Q: What surface does this 66-residue minibinder cover on ubiquitin-conjugating enzyme E2 G2?

The target sequence is MVFPHSAPSGCSPPQQELTLNPPEGIVAGPMNEENFFEWEALIMGPEDTCFEFGVFPAVLSFPLDYPLSPPKMRFTCEMFHPNIYPDGRVCISILHAPGDDPMGYESSAERWSPVQSVEKILLSVVSMLAEPNDESGANVDASKMWRDDREQFYKIAKQIVQKSLGL

The starting binder is GKTLEDYYEIIREKARRIDPNYPLSEMGVKRLGKFFFLLSKRYGRQGSLDELEKEIDKFLIFLYNQ

Backbone model:
């Protein structure tokens, strides 16, 4: 276990990026004061989108060599989205370095690099929620429905929003 | 400042003022309470807290009218 005061030289948790300048509609930070490599996040669905006003919990797990490697991100509530696996793992290009391309992301897709930030990751997740697409097959059913039955997709998304708040 | 439990009670009280039978579950109370508790930790000034109270009202009214 690495404490904040004894973090390895040149590798440190990203504790200050979000506590000073949080993106609108997102709260995120370390789960406790003893381990800054595990963060909780609560992400509000953007207004005027299919996930509007849902409040979605997630966990970000930072590798010990952060920022050389990206964190992993997983929603801990039920989600229905082309870029989110059924178990909640988020699969978008910014969470993968250029040599790690499990979904064949387009060459123009923004990938992980050490100059990326947690803020950029969370903004990318919010953008993904606001404008679903079928670029990854992380959830095959959601991808197919987004392509073939958009109205049903929106209906399920509303149900997901309701479940996120225990309605 | 206010505790996490205080935010749970703020959510309950505001929801009850809208409708005594507001359909928000205990899980929903806790999730919203935690969201606003964490948000409040970044806005410790009185003006920011007034804005936070307005945001809570907006959420509860929006959800009620769905």
């Amino acid at each position: 276990m690495v404490f904040p005061h004894s973090a390895p030289s040149g590798c440190s948790p990203p504790q200050q990026e979000l506590t000073l300048n949080p993106p609108e509609g997102i709260v995120a930070g370390p789960m406790n004061e003893e381990n800054f490599f595990e963060w909780e996040a609560l992400i509000m669905g953007p207004e005027d989108t299919c996930f509007e006003f849902g409040v979605f919990p997630a966990v970000l797990s930072f590798p010990l060599d952060y920022p050389l490697s990206p964190p992993k991100m997983r929603f801990t509530c039920e989600m229905f989205h082309p870029n989110i696996y059924p178990d909640g793992r988020v699969c978008i290009s910014i969470l993968h370095a250029p040599g790690d391309d499990p979904m064949g992301y387009e060459s123009s897709a923004e990938r992980w690099s050490p100059v990326q930030s947690v803020e950029k990751i969370l903004l990318s997740v919010v953008s993904m929620l606001a404008e679903p697409n079928d670029e990854s097959g992380a959830n095959v059913d959601a991808s197919k429905m987004w392509r073939d039955d958009r109205e049903q997709f929106y209906k399920i998304a509303k149900q997901i929003v309701q479940k996120s708040l225990g309605l | 400042g206010k505790t996490l439990e205080d935010y749970y009670e703020i959510i309950r009280e505001k929801a009850r003022r809208i409708d005594p039978n507001y359909p928000l579950s205990e899980m929903g109370v806790k999730r919203l309470g935690k969201f606003f508790f964490l948000l409040s930790k970044r806005y410790g000034r009185q003006g920011s807290l007034d804005e936070l109270e307005k945001e809570i009202d907006k959420f509860l009214i929006f959800l009620y009218n769905q």

A: It covers a largely hydrophobic patch of the target's strands, including V27, L42, M44, F53 and V55, along with the loop around P22 and the tail from L165 to L167. All structures here, and all verdicts on whether binding rises, falls or holds, are computed rather than measured. Each round mutates the baseline, meaning the best binder so far.

Q: What comes of F to Q at position 35 with R to E at position 42?

A: The pair is predicted to be very harmful. In the baseline, the binder's F35 reaches from helix 2 to the target's G25, V27, L42, M44 and V55, while its loop residue R42 meets P22 and hydrogen-bonds to the I26 backbone. The mutant cannot be placed reliably. Losing the central aromatic ring is a plausible cause, but the charge reversal may contribute.

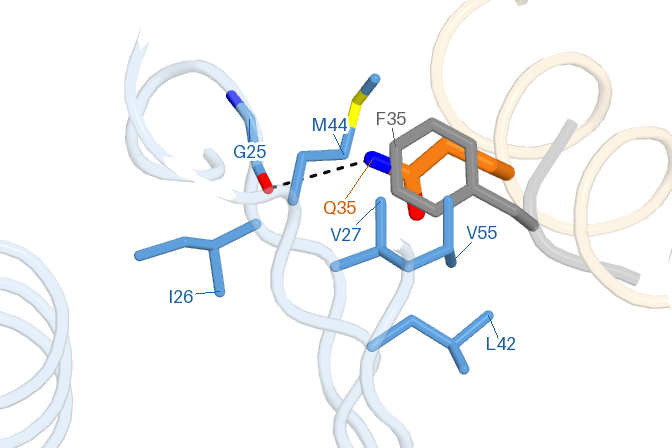
F to Q at position 35 near target V27, L42 and M44, with the old side chain gray, the new one orange and target residues blue. Dashes in these pictures mark polar contacts in a single prediction; the text goes by what most predictions agree on, which may be fewer bonds.

Q: And S to T at position 25?

A: This is predicted to be harmless, with no gain, so the baseline stays. Either loop residue touches the target's G166 and hydrogen-bonds to its backbone. Threonine keeps the hydroxyl, and one bond uses only backbone atoms, which probably explains the tolerance.

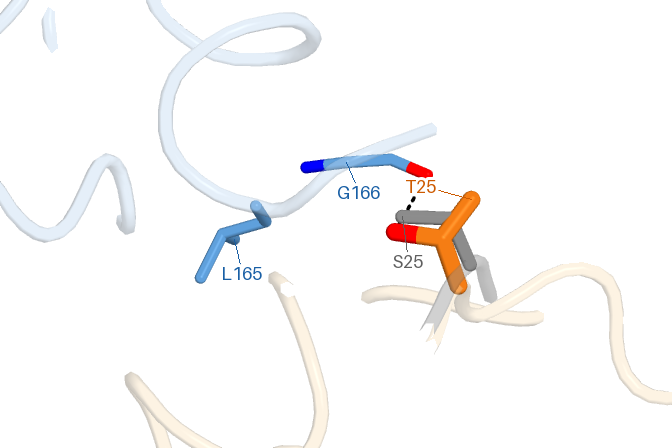
S to T at position 25, beside target L165 and G166.

Q: What about M to H at position 27 with R to Y at position 31?

A: Together they are predicted to diminish binding sharply. On binder helix 2, M27 only grazes the target's tail, whereas R31 lies against V55 and P57 and hydrogen-bonds to the S164 backbone. No dependable complex emerges, and the two effects cannot be separated.

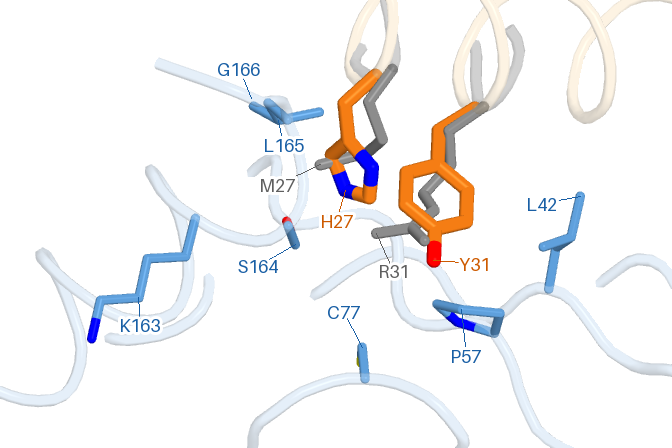
M to H at position 27 and R to Y at position 31, near target P57, S164 and L165.

Q: How about F to E at position 35 with L to K at position 63?

A: That combination is predicted to be highly harmful, leaving the binding mode uncertain. The binder's F35 covers the strands, and L63 on helix 3 rests against the target's L165 and L167. Burying a charge in either greasy spot is probably costly.

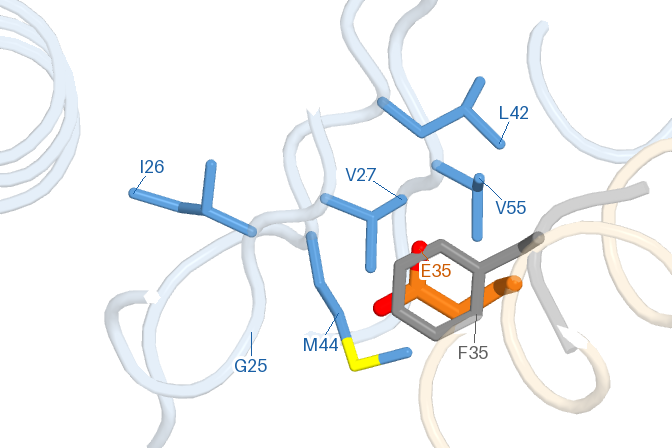
F to E at position 35, facing target V27, M44 and V55.

Q: What does L to W at position 32 do?

A: It is predicted to diminish binding greatly. Tryptophan keeps this helix 2 position's contact with the target's L165 and adds a hydrogen bond to its backbone. However, binder F35 loses target G25 and V55, and binder S25 no longer nestles against G166. The bulky ring seems to unsettle its neighbours.

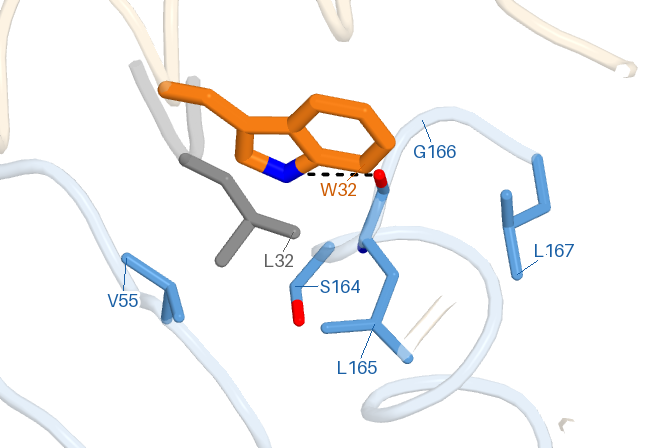
L to W at position 32, near target V55 and L165.

Q: And R to F at position 31?

A: This mutation is predicted to be very harmful, and no trustworthy arrangement results. Phenylalanine's side chain cannot replace arginine's hydrogen bond to the target's S164 backbone, and its rigid ring may fit poorly beside V55 and P57.

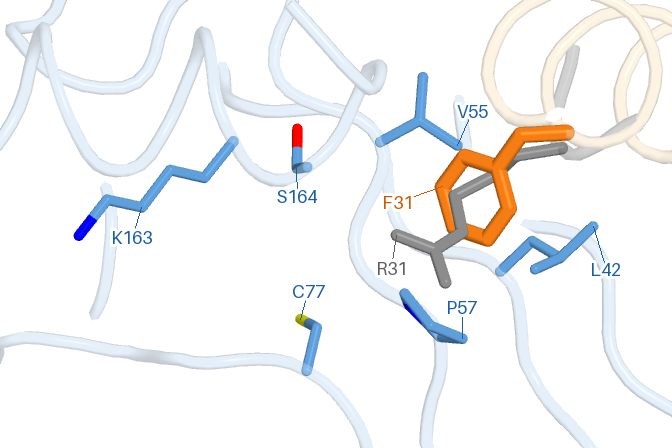
R to F at position 31, near target V55, P57 and S164.

Q: What of R to Y at position 31 with R to V at position 42?

A: These are predicted to diminish binding severely. Both binder arginines donate hydrogen bonds to target backbone, at S164 and I26, and without them the binder has no reliable placement. Every variant with a ring at position 31 has fared badly, though valine's share here is unknown.

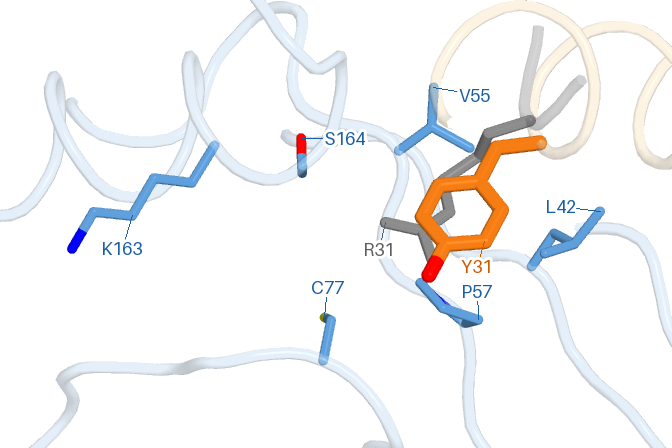
R to Y at position 31, near target V55, P57 and S164.

Q: How does L to Q at position 39 fare?

A: It is predicted to boost binding and joins the baseline. Like leucine, glutamine leans from helix 2 onto the target's V27, but its amide also hydrogen-bonds to the backbone of P23, G25 and I26. Satisfying those polar groups apparently outweighs the loss of binder R42's bond to I26.

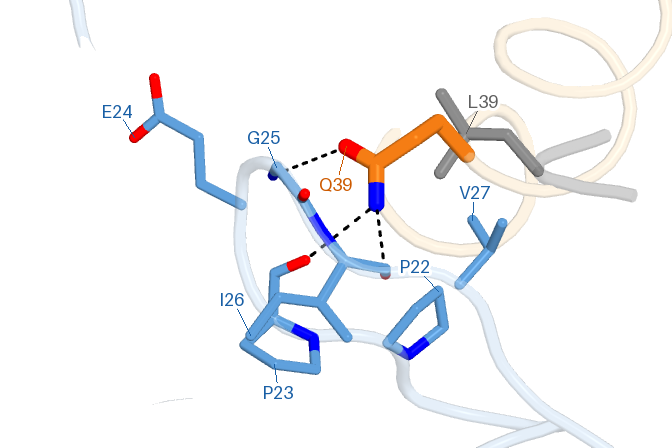
L to Q at position 39, beside target P23, G25, I26 and V27.

Q: And L to S at position 24?

A: Serine is predicted to be harmful. The binder's loop leucine sits against the target's L165 and L167, while the small, polar replacement makes no lasting contact. Binder S25 also loses its backbone-to-backbone bond with G166, suggesting that L24 steadies this loop.

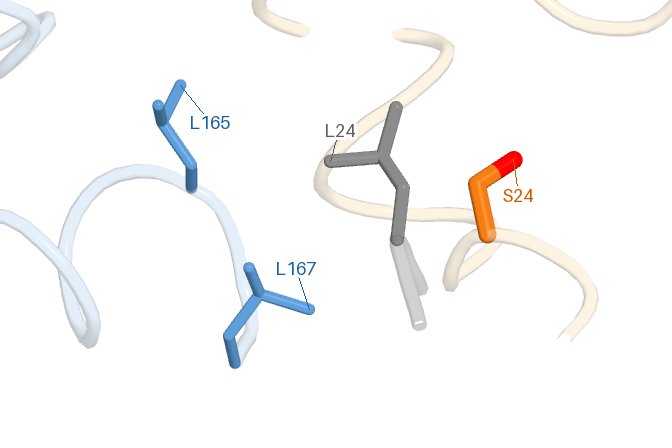
L to S at position 24, beside target L165 and L167.

Q: What happens with M to V at position 27?

A: The mutation is predicted to diminish binding. In the current baseline, methionine reaches the target's L165. Valine does not, probably because it is shorter, and binder L24 loses touch with L165 too.

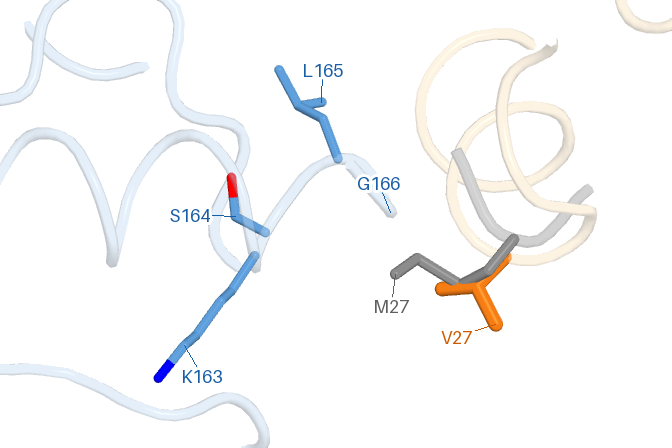
M to V at position 27, near target K163 to G166.

Q: What about K to P at position 41?

A: Proline is predicted to be helpful and is carried forward. The loop lysine contacts the target's L20 and P22 and hydrogen-bonds to the T19 backbone, whereas proline only brushes L20 and P22. Binder R31 gains contact with L165, but the contacts hardly explain the result. Proline may stiffen the loop.

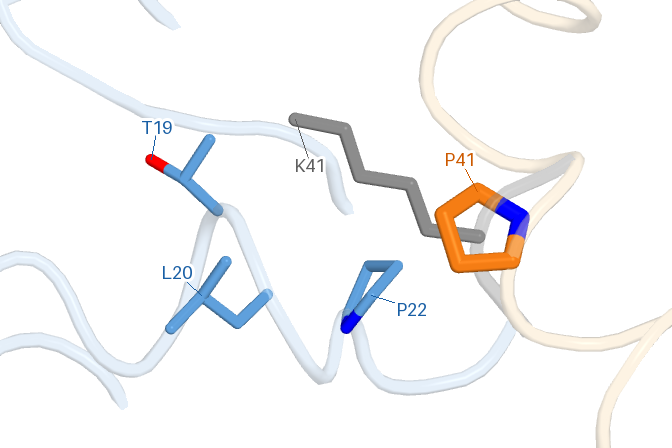
K to P at position 41, beside target T19, L20 and P22.

Q: And L to Y at position 38?

A: It is predicted to be harmless but no better, so it is not kept. Tyrosine on helix 2 retains the target's V27, reaches M1 and F3, and hydrogen-bonds to the M1 backbone. Losses elsewhere may offset this, including binder Q39's bond to P23 and binder M27's contact with L165.

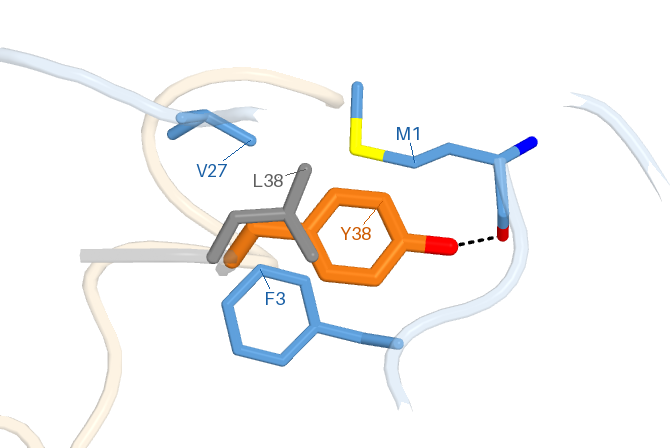
L to Y at position 38, near target M1, F3 and V27.

Q: What follows from Q to A at position 39?

A: Alanine is predicted to diminish binding. It merely skims the target's P22 and V27 and lacks the amide that bonds to P23, G25 and I26, supporting the idea that those bonds matter.

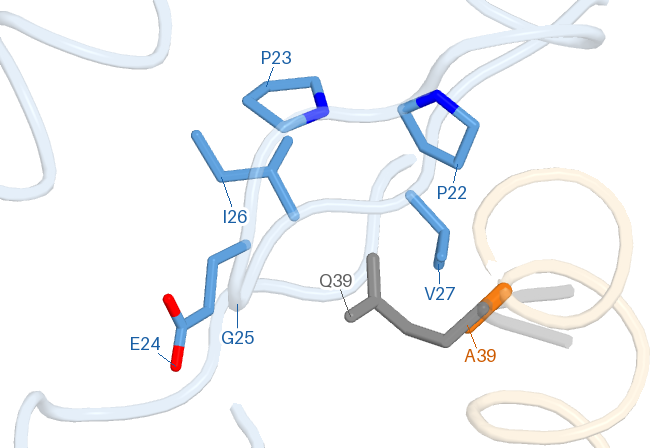
Q to A at position 39, beside target P22 to V27.

Q: How about L to Y at position 38 with F to V at position 59?

A: This pair is predicted to boost binding, and both enter the baseline. Tyrosine again reaches the target's M1 and F3. On helix 3, valine keeps target M44 and F53 but gives up V55, while binder F36 gains M44 and binder S25 bonds to the L165 backbone. Since tyrosine alone changes little, the smaller residue may let the helices settle better, by itself or in concert with tyrosine.

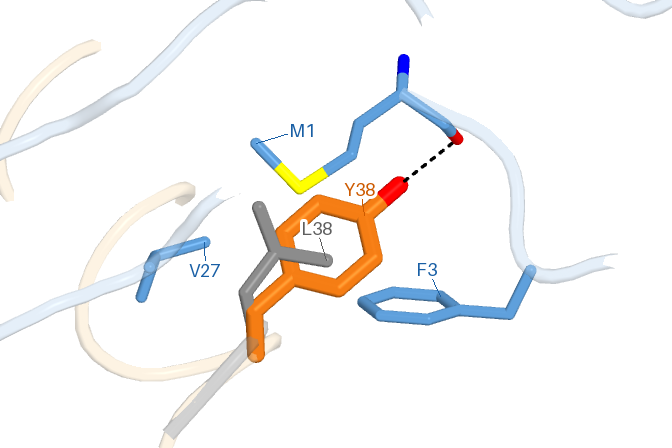
L to Y at position 38, with target M1, F3 and V27.

Q: And L to R at position 24 with V to M at position 59?

A: They are predicted to be harmful together. Methionine touches the target's M44 and F53 just as valine does. Arginine, however, loses L165 and L167, and neighbouring binder S25 loses its hydrogen bonds to the tail. Position 24 is the likelier cause, although this round does not isolate it.

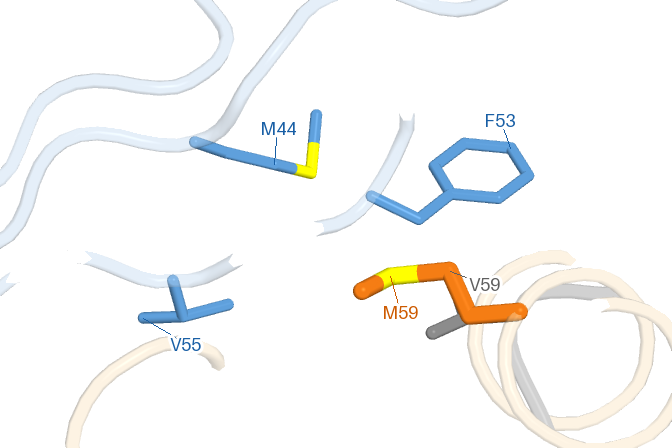
V to M at position 59, facing target M44, F53 and V55.

Q: What does F to W at position 36 do?

A: The swap is predicted to be harmless, and the baseline stands. On helix 2, tryptophan has only a glancing contact with the target's M44, where phenylalanine sits snugly. Binder Q39 and R42 gain bonds to the target loop at P22 and P23 while binder R45 lets go of it, perhaps an even trade.

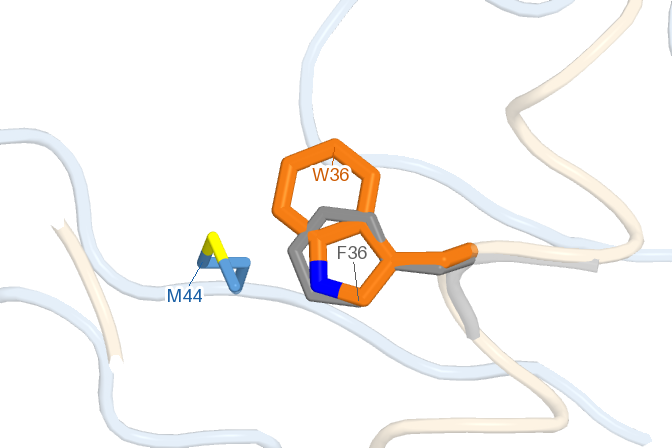
F to W at position 36, beside target M44.

Q: Which design comes out best overall?

A: It carries L to Y at position 38, L to Q at position 39, K to P at position 41 and F to V at position 59. Together these are predicted to boost binding greatly over the start, with a confidently modelled interface.

Its sequence is GKTLEDYYEIIREKARRIDPNYPLSEMGVKRLGKFFFYQSPRYGRQGSLDELEKEIDKVLIFLYNQ

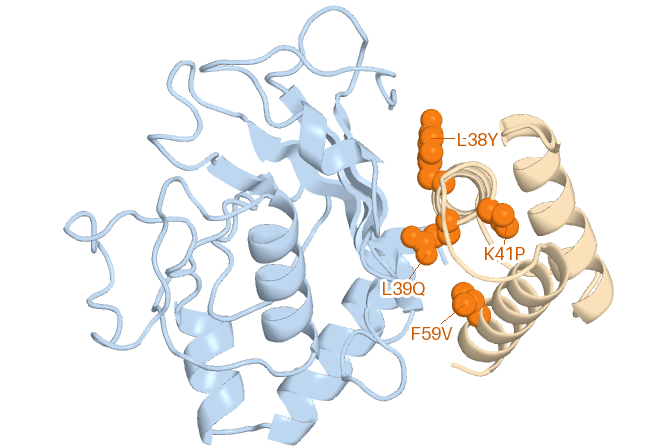
The whole complex, with the target pale blue, the binder pale orange and side chains that differ from the start as orange spheres.

Q: So what does this target want from a binder?

A: The predictions favor a hydrophobic centre bordered by hydrogen bonds to target backbone. On the binder, that means F35 over the strands, and L24, M27, L32 and L63 against the tail's leucines. At the edges they favor serine or threonine at position 25, arginine at 31 and glutamine at 39. Proline suits position 41, and tyrosine at 38 is favored alongside a compact valine at 59.

They argue against aromatic rings at position 31, tryptophan at 32, shorter side chains at 27 or 39, and polar ones at 24. Polar or charged replacements at 35 and 63, and losing arginine at 42, also look unfavorable, though that evidence comes only from paired mutations.